Mutating an 84-residue minibinder against PaaJ

The binder covers a surface made mostly of loops, with a short stretch of helix and a few strand residues, on phenylacetate-CoA oxygenase subunit PaaJ from a Bacteroidota bacterium. All structures and outcomes here are computed, not measured.

Target sequence: MNLTPAQVREWLKPIPDPELPSVSIVDMGLIGDIRVAEGKVQVELIPTFAGCPAIALLKSQISERLKAAGIEAEVFVSYQRAWTPERMSPAAWEGLRKAGFAVPRHLSSDPERLFSEVSCPRCGSEAVSLTSPFGPTACRAIFRCHACGEAFELFKPPV

Starting binder: GKRRLLRELKKDLKRAFRESKSAEEFLRKALAIMREYGLPPNEEAIRKFKEEYKDNFPGDKNHIKQLLKELYMAVWFEIFQRPR

Predicted complex (target, then binder):
């Protein structure tokens, strides 16, 4: 099969992010460069954290999906590029909202700006307060909505 | 004001990181810096940092930068968001 790099990227798109199952690994920007040469494919993986425990799972899922399409692939972790939020597509942000996450209005390394103007994903109210700057992972924060009473998580990627 | 305090704290923590030769040395300096600014220690974040990087300091620069941002964010939360 003679896939282009773009076709390989589309083939990988159904693979969900292990932490955020409603979002594709492609839409999260975890897939870097793809090289296709002489029937072999090399896929660069850019994890959101160095030392991410899901790296082995992602390598296996990528390899297995391409093997099912008859494609021999090598998956390697990028040592030269760090993940940034600019790698997320609009579909990734929408998938987070559909999963019930708040999304930051301001992507900033300044926490006062990062946490400002957050809206409750259930009711839309801005009458919310930060209860913890960290959730189950470092990329999450916990808020409470005072309008509807719900606790919710904000997804805050590393910037 | 408090924003200037946080800028000076961040500068001091970055200098302590650059000057330290081990995770333990950095954590000791970071605690001393926080005490100079009258801030409570975040023992859980500091313990986690020490355990994760005791053998790899100053290892992966991007991962270390992320952990320093997490420490900074924890301190910011204690200063500005916890009721007093």
């Amino acid at each position: 099969m003679n896939l282009t790099p773009a076709q390989v990227r589309e083939w990988l798109k159904p693979i969900p992010d292990p932490e955020l199952p409603s979002v594709s690994i492609v839409d999260m920007g975890l897939i870097g460069d793809i090289r296709v040469a002489e029937g072999k494919v090399q896929v660069e993986l850019i994890p959101t954290f160095a030392g991410c425990p899901a790296i082995a799972l992602l390598k296996s899922q990528i390899s297995e999906r391409l093997k099912a399409a008859g494609i021999e692939a090598e998956v390697f972790v990028s040592y030269q590029r760090a993940w940034t939020p600019e790698r997320m597509s609009p579909a990734a942000w929408e998938g987070l909202r559909k999963a019930g996450f708040a999304v930051p209005r301001h992507l900033s390394s300044d926490p006062e700006r990062l946490f400002s103007e957050v809206s409750c994903p259930r009711c839309g109210s801005e009458a919310v307060s930060l209860t913890s700057p960290f959730g189950p992972t470092a990329c999450r924060a916990i808020f409470r909505c005072h309008a509807c009473g719900e606790a919710f998580e904000l997804f805050k990627p590393p910037v | 004001g408090k924003r200037r305090l946080l800028r000076e704290l961040k500068k001091d923590l970055k200098r302590a990181f650059r000057e330290s030769k081990s995770a333990e040395e950095f954590l000791r300096k970071a605690l001393a810096i926080m005490r100079e600014y009258g801030l409570p220690p975040n023992e859980e974040a500091i313990r986690k940092f020490k355990e994760e990087y005791k053998d790899n300091f100053p290892g992966d620069k991007n991962h270390i930068k992320q952990l320093l941002k997490e420490l900074y964010m924890a301190v910011w939360f204690e200063i500005f968001q916890r009721p007093r």

Mutations are in the binder. Each mutant is built from the reference, the best design so far, which is initially the starting binder.

1. According to the prediction, W76F makes the binder worse at holding the target. The mutation shrinks an aromatic side chain on helix 4. Neither design can be placed reliably on the target, so contacts cannot explain the result. Trp76 stays.

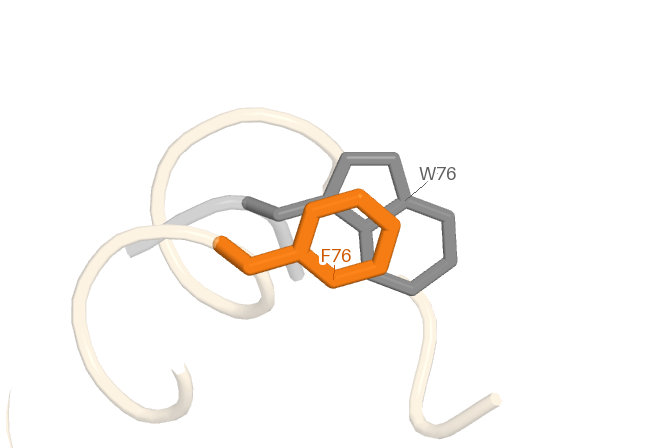
W76F, with the old side chain gray and the new one orange; target residues, blue in close-ups, are too distant to appear here. Dashes in these pictures mark polar contacts in a single prediction; the text follows the consensus of the predictions, so the two can differ.

2. With N62Q and E70M in place, predicted binding is stronger than for the reference. The binder now has a defined position, with helix 4 setting Gln62 against target Ala82 and Met70 against target Phe49, Phe134 and Ala138. Replacing a carboxylate with a nonpolar chain plausibly suits that hydrophobic patch, though either mutation could be responsible. Both are kept.

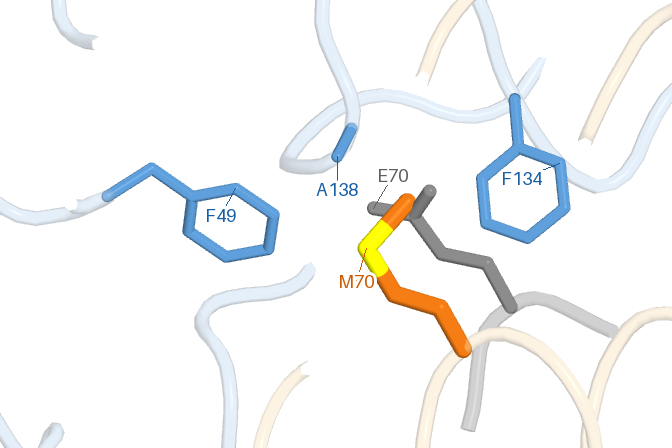
E70M with target Phe49, Phe134 and Ala138.

3. The A45D mutant is built from the reference and is modelled as the stronger binder. On helix 3, Asp45 lies against target Phe134, as alanine does. Binder Phe49 now also meets that ring, while Met70 loses target Phe49. A small adjustment of helix 3 may explain the gain. Asp45 is kept.

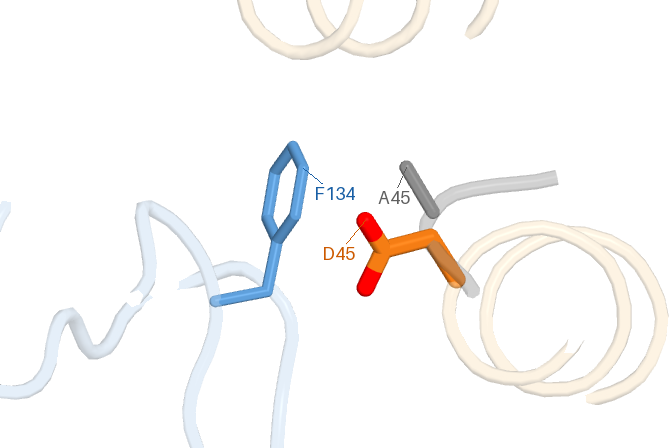
A45D beside target Phe134.

4. For N56I with F77L, the predicted effect on binding is strongly unfavorable. In the reference, loop residue Asn56 grazes target Ala50, Cys52 and Pro53, and Phe77 on helix 4 lies along target Leu130 to Pro133. The mutant has no reliable placement. Leucine may cover that stretch less well than a flat ring, but the loop change could also matter. Both are dropped.

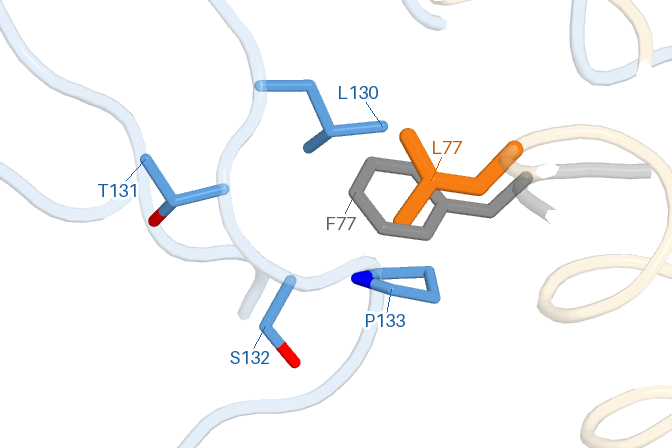
F77L with target Leu130, Thr131, Ser132 and Pro133.

5. Once H63E, Y72S and W76R are made, binding is expected to fall sharply relative to the reference. All three lie on helix 4, where His63 brushes target Tyr79, Tyr72 rests on target Pro111, and Trp76 covers target Pro111, Glu112, Phe115 and Leu130. Trading two aromatic rings for polar groups probably strips away nonpolar packing, and the mutant no longer docks convincingly. The reference stands.

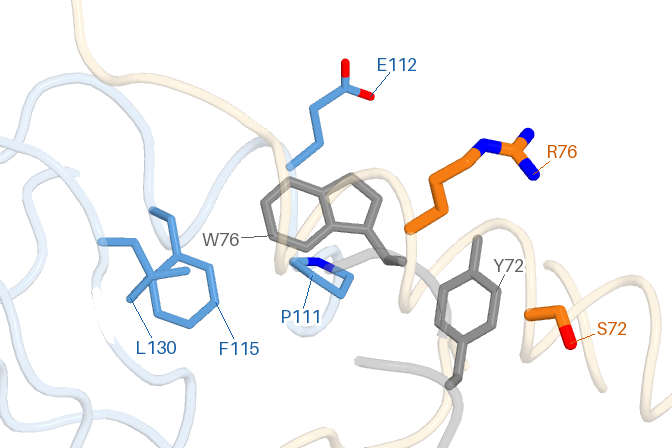
W76R and Y72S with target Pro111, Glu112, Phe115 and Leu130.

6. The F57I and M73V mutant is predicted to bind on par with the reference. Loop position 57 exchanges a light touch on target Ala50 for packing against target Tyr79. On helix 4, Val73 retains target Phe115, Pro133 and Phe134, loses Lys156, and adds Pro111 and Val159. Both positions remain hydrophobic, and the exchanges may balance. Neither is carried forward.

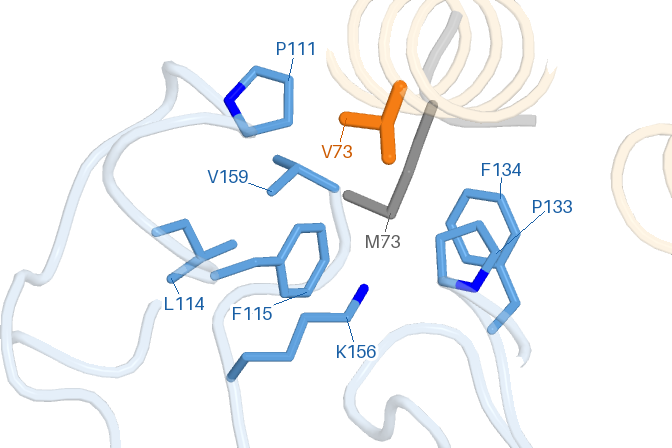
M73V among target Pro111, Leu114, Phe115, Pro133, Phe134, Lys156 and Val159.

7. According to the prediction, R84K weakens the binder's hold on the target. Neither arginine nor lysine makes a persistent target contact from this C-terminal position, so the contacts leave the loss unexplained. Arg84 stays.

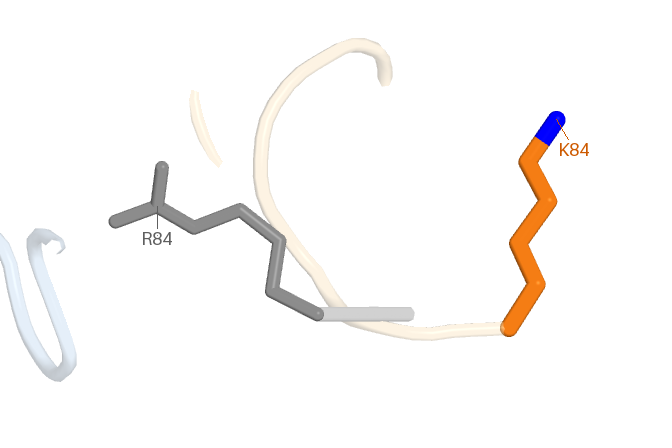
R84K, with no target residue near enough to draw.

8. With M70F, M73Q and W76N in place, computed binding is far weaker than for the reference. The original helix 4 residues form a nonpolar face: Met70 meets target Phe134 and Ala138, Met73 spans target Phe115, Pro133, Phe134 and Lys156, and Trp76 covers the patch around target Phe115. The mutant's position becomes uncertain. Two polar amides likely suit this surface poorly, and a ring at 70 may crowd it. All are dropped.

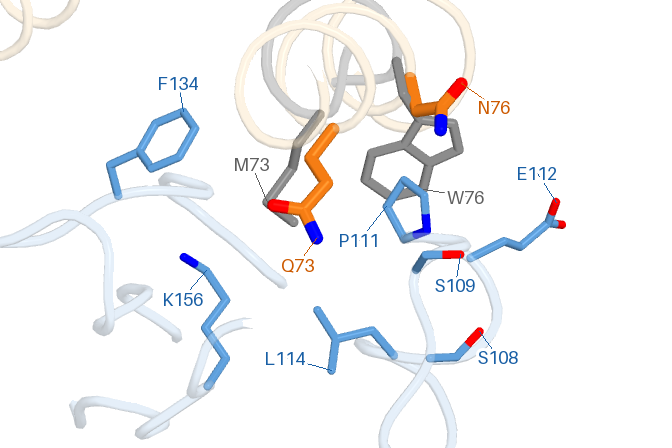
M73Q and W76N with target residues including Pro111, Glu112, Leu114, Phe134 and Lys156.

9. Built from the reference, the K48L, D60S and M70Q mutant is predicted to be much the stronger binder. On helix 3, Lys48 hydrogen-bonds to the backbone of target Gly135, whereas Leu48 nestles against target Phe134, Thr137 and Ala138. Loop residue 60 skims target Tyr79 either way, and Gln70 retains the contact with target Phe134. Leucine's nonpolar cover of the target loop is a plausible cause, though it is not tested alone. All three are kept.

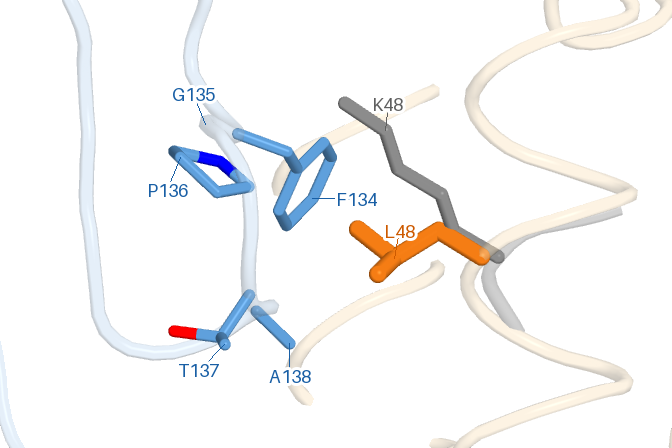
K48L beside the target loop from Phe134 to Ala138.

10. R3S with L48V is computed to be very unfavorable for binding. Serine cannot reproduce the salt bridge from Arg3, on helix 1, to target Glu112, and valine may be too short to match the reach of Leu48 to target Phe134, Thr137 and Ala138. Either change could explain why no dependable complex emerges. Both are dropped.

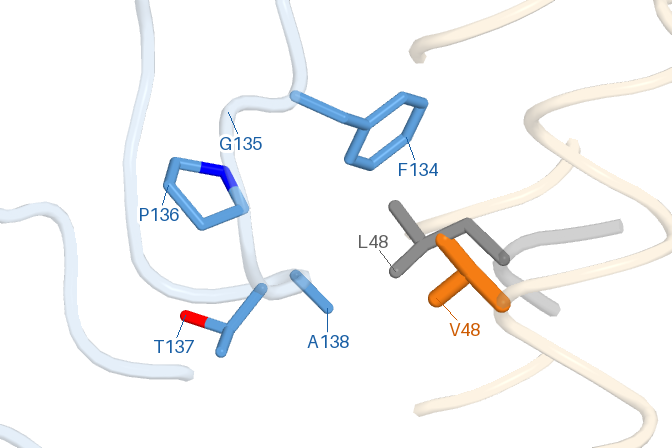
L48V beside target Phe134 to Ala138.

11. Once S60A, K69L and F77M are made, binding is expected to decrease greatly. In the reference, Ser60 only grazes target Tyr79, Lys69 on helix 4 hydrogen-bonds to the backbone of target Val159, and Phe77 covers target Leu130 to Pro133. The mutant cannot be placed with confidence. This second loss involving Phe77 suggests that its ring matters, although other mutations accompany it both times. The reference stands.

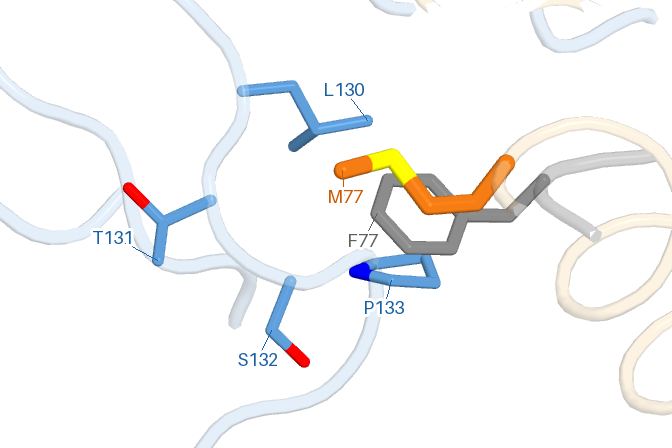
F77M with target Leu130 to Pro133.

12. The Q70W and W76V mutant is expected to bind far more weakly than the reference. Tryptophan may be too bulky where Gln70 meets target Phe134, while valine offers much less surface than Trp76 to target Pro111, Glu112, Phe115 and Leu130. With no trustworthy bound arrangement, neither idea can be checked. Both mutations are dropped.

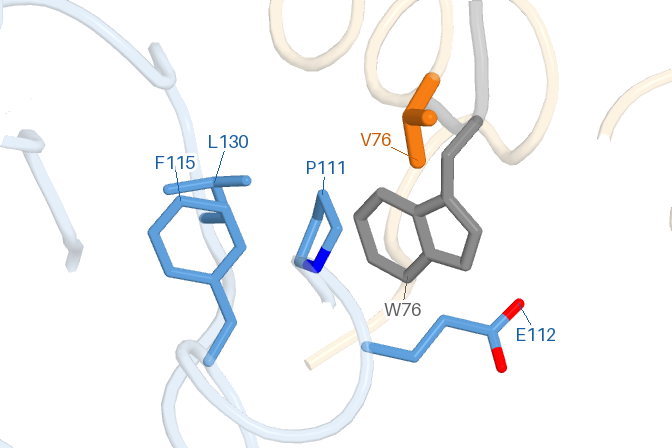
W76V with target Pro111, Glu112, Phe115 and Leu130.

13. According to the prediction, F49Y and K54Q make the binder far worse at holding the target. In the reference, binder Phe49 on helix 3 leans on target Phe134, and loop residue Lys54 has no lasting target contact. The mutant's docking is unresolved. An added hydroxyl may be hard to bury near Phe134, though a loop effect remains possible. Neither is kept.

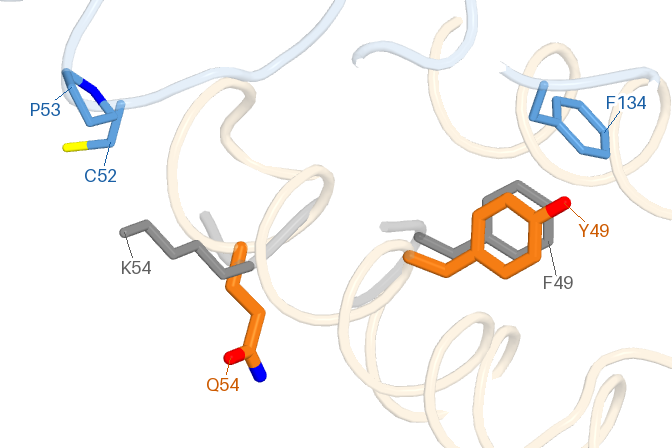
F49Y and K54Q with target Cys52, Pro53 and Phe134.

14. With D45L in place, modelled binding is weaker than for the reference. Leu45 only brushes target Phe134, where aspartate sits closely, and binder Phe49 loses its contact with that ring. Of alanine, aspartate and leucine, only aspartate comes with this ring-to-ring contact, so position 45 may matter more for seating helix 3 than for its own hydrophobicity. Asp45 stays.

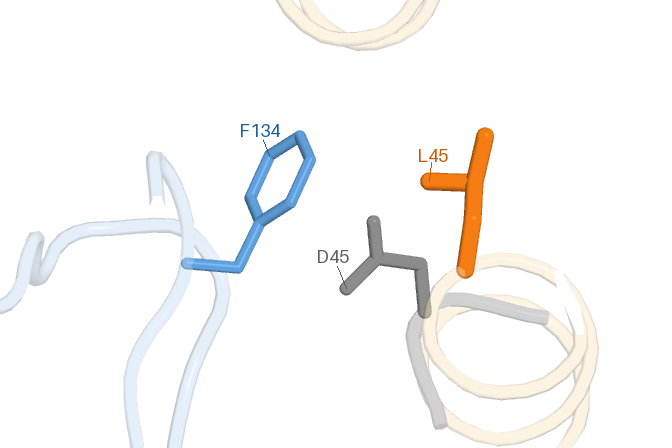
D45L beside target Phe134.

15. The K69F and W76F mutant, built from the reference, is computed to be the stronger binder. Phe69 gives up lysine's backbone hydrogen bond and settles against target Ser109, Leu114 and Lys156 to Val159, a proline-rich stretch that should suit a ring. Phe76 retains tryptophan's partners. Binder Asn56 and Gln66 gain hydrogen bonds to the backbone of target Ala50 and Thr48, respectively, Phe57 reaches target Tyr79, and Met73 loses target Pro133. W76F alone is unfavorable in mutant 1, which points toward Phe69, but that background is different. Both are kept.

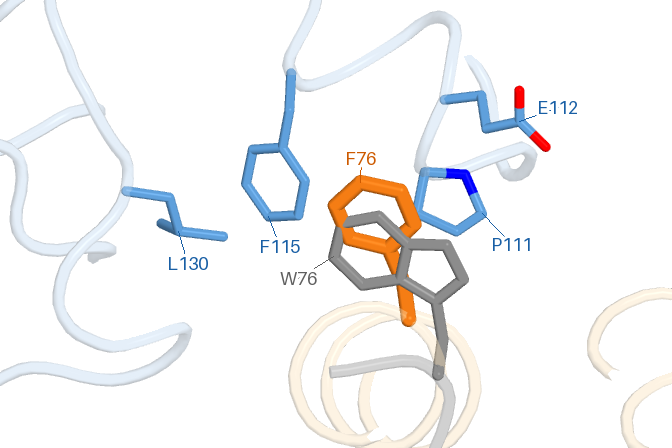
W76F with target Pro111, Glu112, Phe115 and Leu130.

16. Together, F17E, P58L and Y72D are predicted to be strongly unfavorable. Loop residue Leu58 finds target Tyr79 to Arg81, which proline does not steadily touch, and position 72 moves from target Ser109 to Pro111. Position 17 on helix 1 stays off the interface, though a charge there might disturb the fold. The binder shifts, gaining contacts with target Phe49, Tyr79 and Ala82, but Arg3 loses its salt bridge and Asp45 and Leu48 leave target Phe134. These losses apparently outweigh the gains, and none of the mutations is kept.

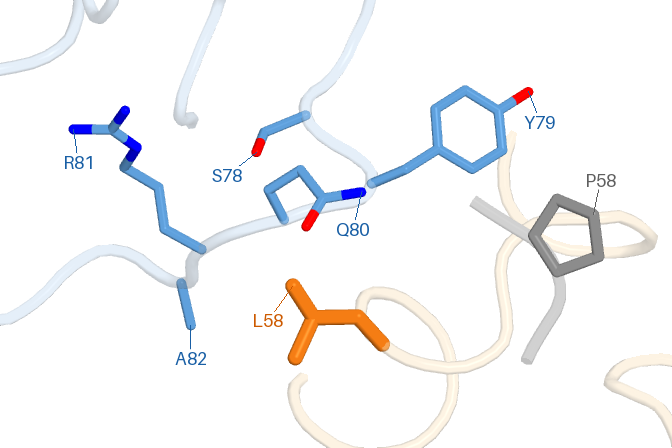
P58L with target Ser78 to Ala82.

The best design is mutant 15, carrying A45D, K48L, D60S, N62Q, K69F, E70Q and W76F. Its interface is modelled confidently, and its predicted binding is far better than that of the starting binder.

Final binder: GKRRLLRELKKDLKRAFRESKSAEEFLRKALAIMREYGLPPNEEDIRLFKEEYKDNFPGSKQHIKQLLFQLYMAVFFEIFQRPR

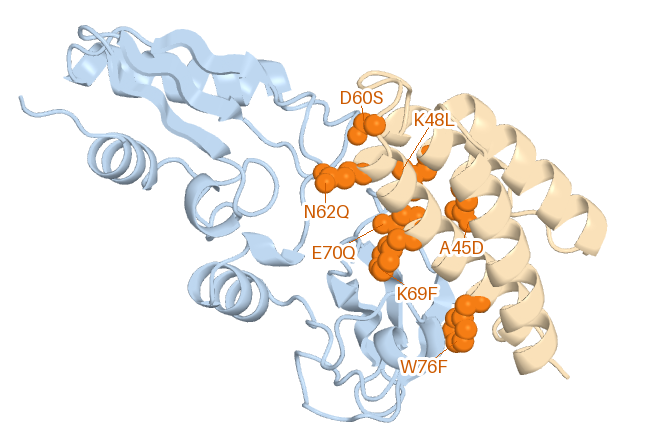
The final complex, with the target pale blue, the binder pale orange and side chains that differ from the start as orange spheres.

The predictions favor a binder that surrounds target Phe134, here with Asp45, Leu48 and Phe49 from helix 3 and Gln70, Met73 and Ala74 from helix 4. Not all of these need be nonpolar: aspartate is preferred at 45, and Gln70 hydrogen-bonds to target Lys156 and the Ala138 backbone. Along helix 4, the favored side chains are aromatic at 69, against target Lys156 to Val159, at 76, against target Phe115 and its neighbors, and at 77, along target Leu130 to Pro133. Basic Arg3 and Lys10 pair with target Glu112 and Asp110, while binder Glu52, Asn56, Gln62 and Gln66 hydrogen-bond to the target backbone.

The predictions disfavor small or polar replacements at 72 and 76, loss of the ring at 77, bulky rings at 70, a shorter chain at 48, a hydroxyl at 49 and loss of the charge at 3. These cautions come from combined mutations, so each is tentative on its own.